# Designing a nanobody against a shark adhesion protein

The target is the intercellular adhesion molecule N-terminal domain-containing protein of Chiloscyllium punctatum.

Target sequence: MDSRLTSLAECIWLFKLLFIVTATVTGLEVSIDVNPTAVEFGGSIEMNCSTTCPKPTINMEHKAGVNFIRTKGSTWYKDYFPSVQQWDLTPACSVMCISELKEKTANVTVYSK

Starting nanobody, numbered sequentially: EVQLQESGGGLVQAGGSLRLSCAASGSNIRNKLIGWYRQAPGKQREVVAVIKRSGSTMYVDSVKGRFTISRDNAKNTVYLQMNSLKPEDTAVYYCNVVPRSGKASLEWGKGTLVTVSS

Predicted complex (target, then binder):
Amino acid sequence: MDSRLTSLAECIWLFKLLFIVTATVTGLEVSIDVNPTAVEFGGSIEMNCSTTCPKPTINMEHKAGVNFIRTKGSTWYKDYFPSVQQWDLTPACSVMCISELKEKTANVTVYSK
Amino acid sequence: EVQLQESGGGLVQAGGSLRLSCAASGSNIRNKLIGWYRQAPGKQREVVAVIKRSGSTMYVDSVKGRFTISRDNAKNTVYLQMNSLKPEDTAVYYCNVVPRSGKASLEWGKGTLVTVSS
Repeated sequence: MDSRLTSLAECIWLFKLLFIVTATVTGLEVSIDVNPTAVEFGGSIEMNCSTTCPKPTINMEHKAGVNFIRTKGSTWYKDYFPSVQQWDLTPACSVMCISELKEKTANVTVYSK
Repeated sequence: EVQLQESGGGLVQAGGSLRLSCAASGSNIRNKLIGWYRQAPGKQREVVAVIKRSGSTMYVDSVKGRFTISRDNAKNTVYLQMNSLKPEDTAVYYCNVVPRSGKASLEWGKGTLVTVSS
């Protein structure tokens, strides 16, 4: 009787350990949000790259030059374009997190009247 | 299919320099996101430096200002120039390609050992 109860407890413990390992292996997440997703040429747009990594190295690139304003948090970069001056705004955000490296892009439509 | 080989490791005194090479074959590295990684004994492998498809670079804070990653498309090779080396930089160094979403990653190579003595 006692050996069965011990084996059951060990199985439950191993099952919990498997869940913990699975949760820790769910991996790095990177999100890039753009607002608005469609912007008139000359209009304003904001782009936010964020990550689940607690101590990331973040790099966000655009085709736009130095005409944006960047603010930063510990797990996010936010770029504000007061006046869009190009037709291709494909942001790409890369995040390094310990052993992982991931990149995300977002689609932005630039239109004219 | 791209295949990568690391080289250039060795023994160097603290404050010294080494240049690591990541030679590619089977396909070119022109538009690939390539990272240098390192693994010290008993530690998790960590990302050290990245060269993006655009040519922009990223570095972990502990090496910023000391390490430089670069790409030579003519030689199909990525380099890691390591200056002002510290004993803490002692590790096996690996390069690898970051796969596009939905693609398999390359297997790790043998790496190249860097030992920095005090």

Every structure and binding outcome here is computed rather than measured.

## Variant 1

The binder's Met58, in CDR2, lies against target Thr57, Asn59, Ser94, Val95 and Met96. What does isoleucine in its place do?

Prediction: The variant underperforms the starting design in silico. No reliable pose emerges, so contacts cannot explain why.

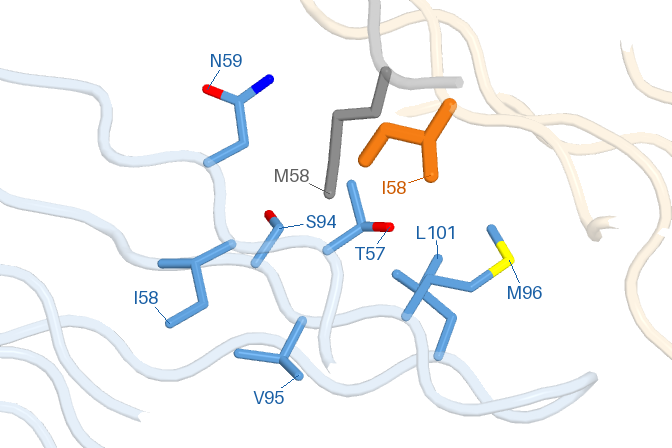
Isoleucine (orange) in place of Met58 (gray), with target residues in blue, including Asn59, Ser94 and Met96. Each close-up shows one of several predicted models, with close polar atoms joined by dashes; the discussion ignores those that don't recur across predictions.

## Variant 2

Lys103, in CDR3, has no consistent contact with the target. Does glycine in its place matter?

Prediction: Computed binding is about the same, and the starting design stays. Glycine finds no partner either, and binder Val47 loses its packing against target Ser99 and Glu100.

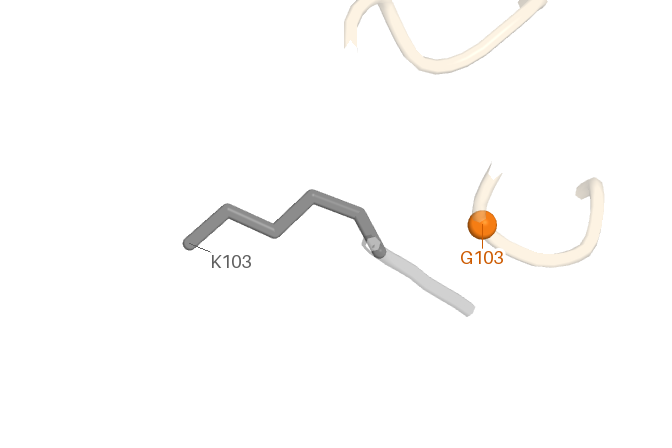
Glycine in place of Lys103, with the old binder overlaid on the new pose and no target residue nearby.

## Variant 3

What about proline in place of Ala104, another CDR3 residue without a regular target partner?

Prediction: This variant outperforms the start in silico and becomes the best design so far. Proline grazes target Ser99 and binder Lys103 meets target Glu100, while some packing elsewhere is lost. Proline restricts the backbone, which may steady the loop.

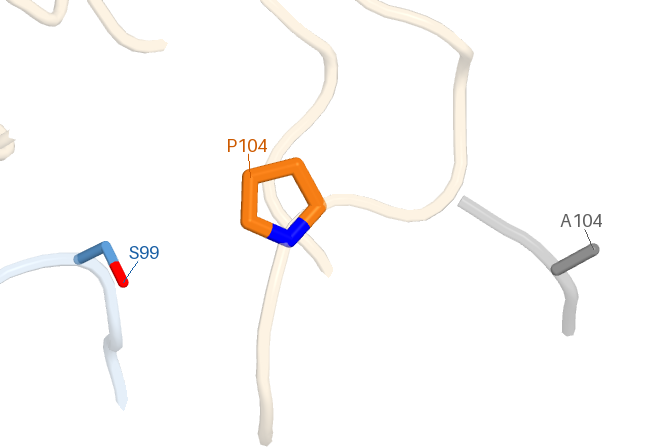
Proline in place of Ala104 near target Ser99, with the old binder overlaid on the new pose.

## Variant 4

Binder Met58 covers target Thr57, Asn59, Ser94, Met96 and Leu101; in CDR3, Pro99 brushes target Leu101 and Lys103 rests on target Glu100. How do valine in place of Met58, phenylalanine in place of Pro99 and leucine in place of Lys103 fare?

Prediction: Modelled binding is weaker, and none is kept. Leucine retains lysine's contact, but valine reaches only target Asn59 and Met96, and phenylalanine holds nothing. Lost hydrophobic packing and a broken salt bridge from binder Arg100 to target Glu103 may contribute.

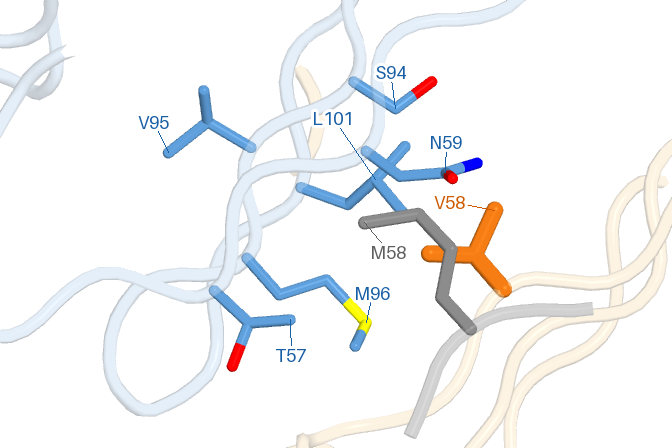
Valine in place of Met58, near target Asn59, Ser94 and Met96.

## Variant 5

Leu33, in CDR1, skims target Leu101, binder Met58 covers the same patch as before, and Arg100, in CDR3, pairs with target Glu103. What follows from tyrosine in place of Leu33, isoleucine in place of Met58 and proline in place of Arg100?

Prediction: The trio outperforms in silico and is carried forward. Tyrosine packs against target Leu101 and Glu103 and hydrogen-bonds to the latter, perhaps offsetting the salt bridge that proline gives up. Isoleucine, unfavorable alone earlier, sits on target Asn59 and Met96. No single substitution can be credited.

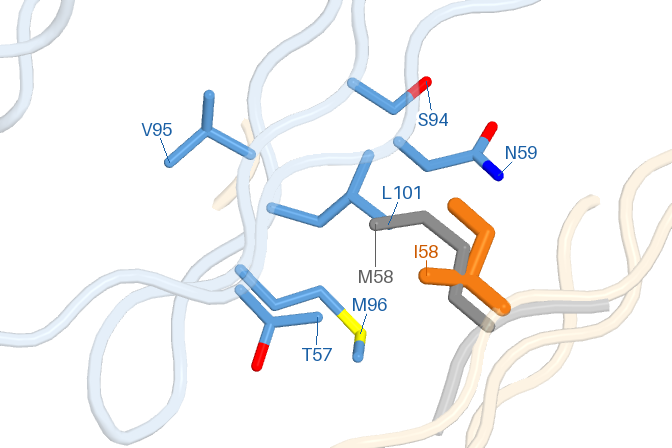
Isoleucine in place of Met58, near target Asn59, Met96 and Leu101.

## Variant 6

Ser101, in CDR3, makes no lasting target contact. What happens with glycine in its place?

Prediction: The variant roughly ties with the best design so far in silico and is not kept. Glycine only brushes target Lys102.

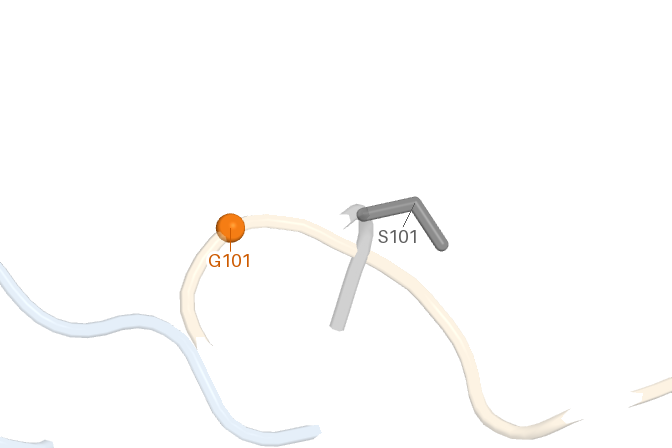
Glycine in place of Ser101, with no target residue close enough to show.

## Variant 7

Ser105, also in CDR3, likewise lacks a stable contact. How does alanine in its place fare?

Prediction: Computed binding is stronger, and alanine is kept. It gains no target contact, and binder Lys103 leaves target Glu100, so the contacts do not explain the improvement.

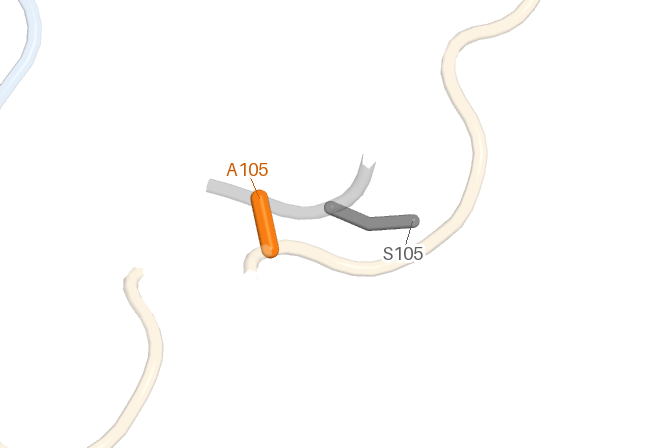
Alanine in place of Ser105, with no target residue in range.

## Variant 8

Binder Val50, in CDR2, rests on target Met96 and Leu101; in CDR3, Val98 touches that same leucine and Ser101 grazes target Lys102. What comes of isoleucine in place of Val50, glutamate in place of Val98 and asparagine in place of Ser101?

Prediction: Modelled binding is far weaker, and all are dropped. Glutamate and asparagine hydrogen-bond to the backbones of target Leu101 and Glu103, respectively, while isoleucine touches only target Met96. A charge beside a hydrophobic leucine may cost more than those bonds repay, though glutamate is not tested alone.

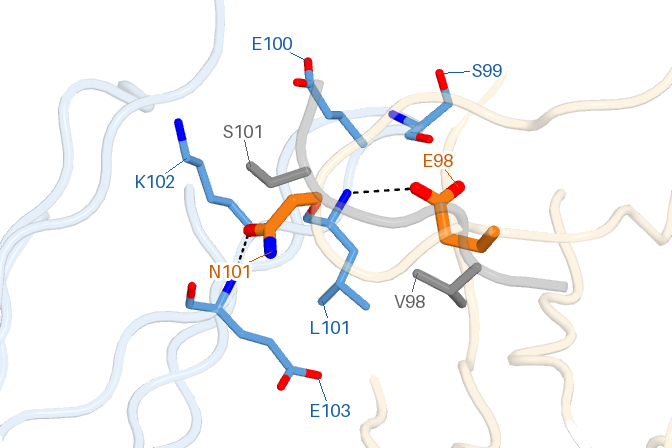
Asparagine in place of Ser101 and glutamate in place of Val98, beside target Ser99 through Glu103.

## Variant 9

What does isoleucine in place of Val50 do alone, where valine meets target Met96 and Leu101?

Prediction: It underperforms in silico, so valine stays. Both contacts persist, but framework Gln44 loses target Ile98. The extra carbon may crowd a snug site.

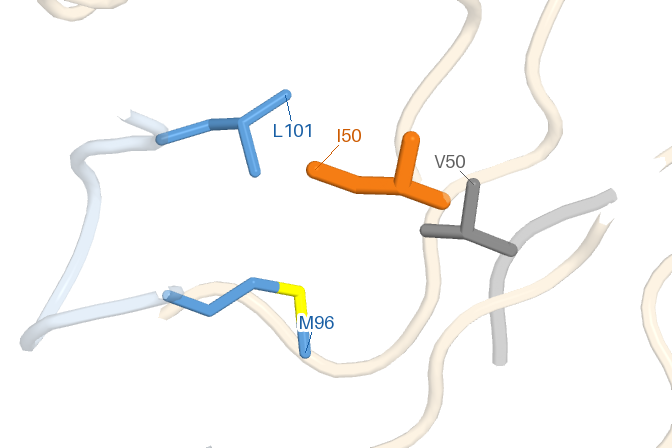
Isoleucine in place of Val50, beside target Met96 and Leu101.

## Variant 10

In CDR2, Lys52 hydrogen-bonds to target Asn59 and Ser94 and forms salt bridges with target Glu61 and Glu103. Binder Ile58 sits on target Asn59 and Met96, and binder Tyr59 skims target Thr57 and Met96. What about isoleucine in place of Lys52, threonine in place of Ile58 and asparagine in place of Tyr59?

Prediction: Expected binding is weaker, and the set is discarded. The pose moves, with isoleucine against target Asn59 and Glu61, threonine hydrogen-bonded to target Asn59, and the new asparagine unengaged. Losing lysine's charge pairing is one plausible cause.

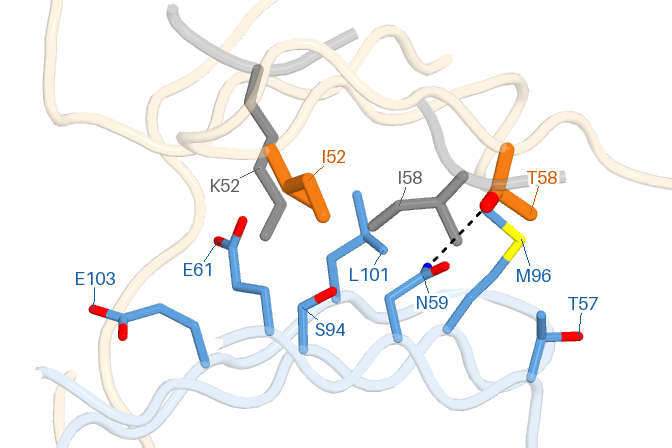
Isoleucine in place of Lys52 and threonine in place of Ile58, near target Asn59, Glu61 and Met96.

## Variant 11

Binder Tyr33 lies against target Glu103 and hydrogen-bonds to it. What does histidine in its place do?

Prediction: The variant underperforms by a wide margin in silico, so tyrosine remains. Histidine touches target Leu101 instead, and binder Val50 loses that leucine. The shorter side chain probably cannot reach the glutamate as tyrosine's hydroxyl does.

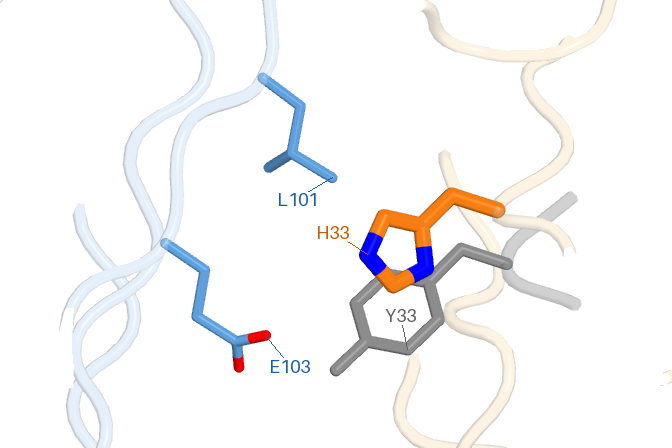
Histidine in place of Tyr33, beside target Leu101 and Glu103.

## Variant 12

How does glycine fare in place of binder Ile58, which contacts target Asn59 and Met96?

Prediction: Computed binding is far weaker, and glycine is rejected. There is no dependable pose to inspect, but removing the side chain presumably removes its packing.

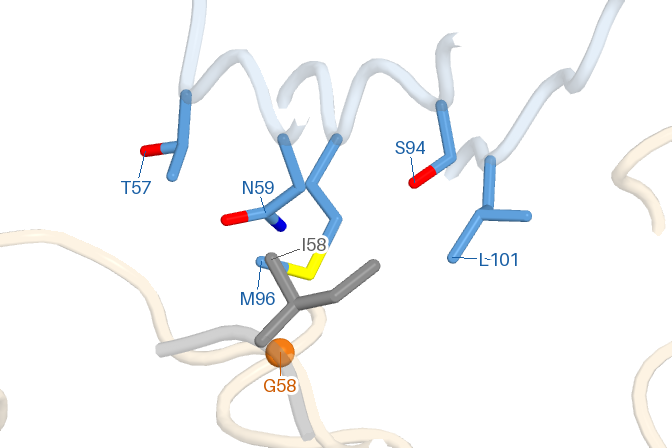
Glycine in place of Ile58, near target Asn59 and Met96.

## Variant 13

Asn28, in CDR1, has no regular partner, binder Ile58 meets target Asn59 and Met96, and binder Ser101 grazes target Lys102. What follows from threonine in place of Asn28, methionine in place of Ile58 and glycine in place of Ser101?

Prediction: The combination underperforms in silico and is dropped. Threonine stays unengaged, methionine regains its broad patch, and CDR3 adds bonds to target Glu100 and Glu103. The contacts grow, leaving the decline unexplained.

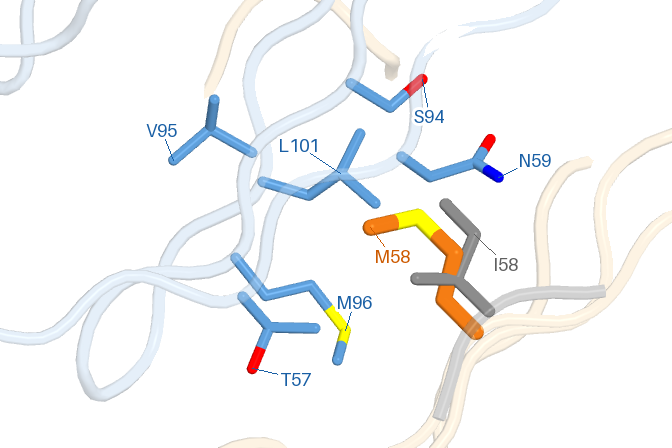
Methionine in place of Ile58, near target Thr57, Asn59, Ser94, Val95 and Met96.

## Variant 14

What about threonine alone in place of binder Ile58, against target Asn59 and Met96?

Prediction: Modelled binding is much weaker, with no trustworthy pose, and isoleucine stays. Threonine branches similarly but is smaller and polar, which may suit the target's methionine poorly.

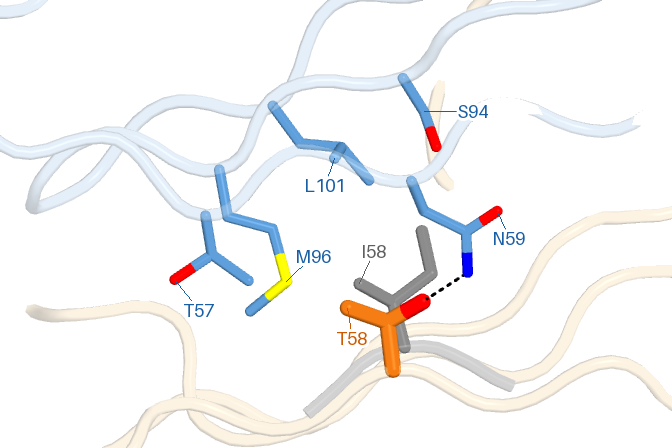
Threonine in place of Ile58, near target Asn59 and Met96.

## Variant 15

Does leucine in place of binder Ile58, on the same target pair, make a difference?

Prediction: Leucine underperforms in silico and is not adopted. It keeps both contacts and adds target Ser94. Since the two residues are isomers, shape seems to matter alongside hydrophobicity.

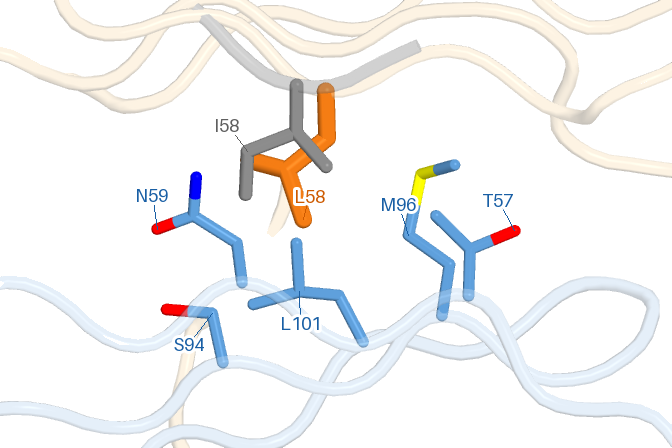
Leucine in place of Ile58, near target Asn59, Ser94 and Met96.

## Variant 16

Binder Lys52 bridges target Glu61 and Glu103, while binder Ile58 presses on target Met96 and binder Tyr59 skims it. What comes of alanine in place of Lys52, threonine in place of Ile58 and leucine in place of Tyr59?

Prediction: Expected binding is far weaker, and the best design so far stands. In a shifted pose, alanine only grazes target Asn59 and Glu61, threonine meets target Thr57 and Met96, and leucine holds nothing. The salt bridges vanish, as do hydrogen bonds from binder Tyr33 and Val47 to target Glu103 and Ile98, respectively. Any of these losses may contribute.

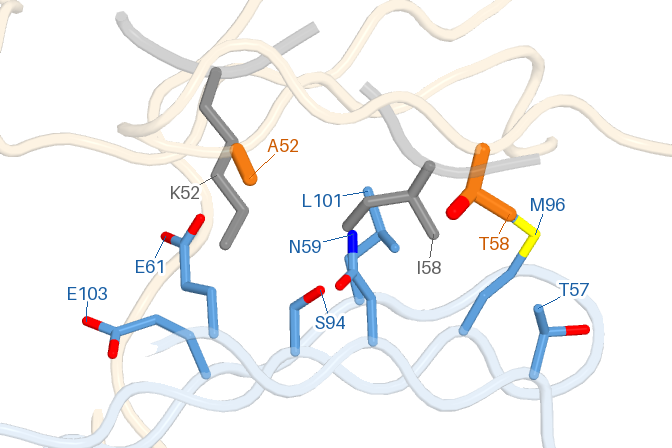
Threonine in place of Ile58 and alanine in place of Lys52, near target Asn59, Glu61 and Met96.

## Variant 17

In CDR3, Pro99 and Lys103 lack consistent contacts, and Ser101 brushes target Lys102. How do asparagine in place of Pro99 and glycine in place of both Ser101 and Lys103 fare?

Prediction: Together they outperform in silico and are kept. The backbones of binder Gly103 and Pro100 hydrogen-bond to target Glu100 and Glu103, respectively, while asparagine grazes target Leu101. Each glycine was neutral alone in an earlier design, so the combination may let the loop settle along the target strand.

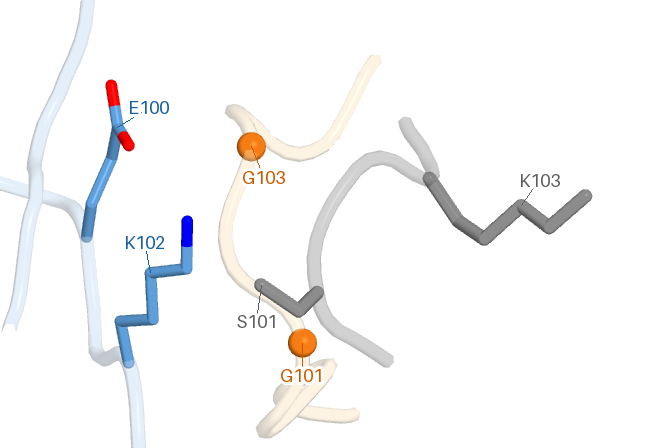
Glycine in place of Ser101 and Lys103, near target Glu100 and Lys102.

## What the predictions favor

Variant 17 is the overall best, far outperforming the start in silico with a confidently modelled interface. It carries Tyr33, Ile58, Asn99, Pro100, Gly101, Gly103, Pro104 and Ala105.

Final sequence: EVQLQESGGGLVQAGGSLRLSCAASGSNIRNKYIGWYRQAPGKQREVVAVIKRSGSTIYVDSVKGRFTISRDNAKNTVYLQMNSLKPEDTAVYYCNVVNPGGGPALEWGKGTLVTVSS

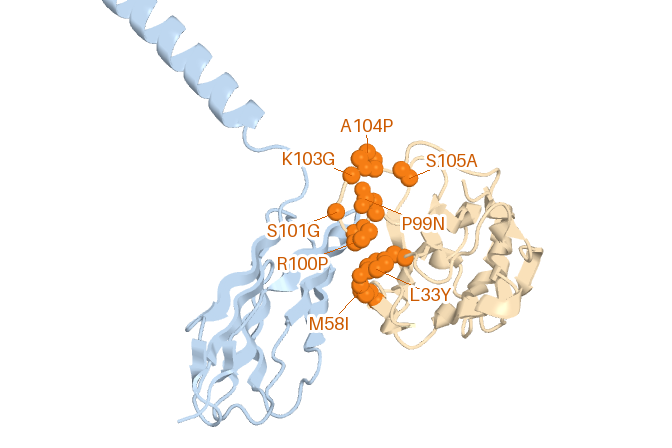
The final complex, with the target pale blue, the binder pale orange and side chains that differ from the start as orange spheres.

Around target Met96 and Leu101, the predictions favor closely fitting hydrophobic side chains: binder Val50, Ile58 and probably Val98. The isoleucine preference depends on context, since methionine does better in the starting design.

Target Glu61 and Glu103 appear to want hydrogen-bond donors and positive charge, supplied by binder Tyr33, Ser56 and Lys52, though only tyrosine is tested alone. Along target Ile98 to Glu103, the favored design bonds through its backbone, using framework Val47 and a CDR3 rich in glycine and proline.

The predictions argue against glycine, threonine or leucine at binder position 58, histidine at 33 and extra bulk at 50. Less certainly, they disfavor a negative charge at 98 and the loss of lysine at 52.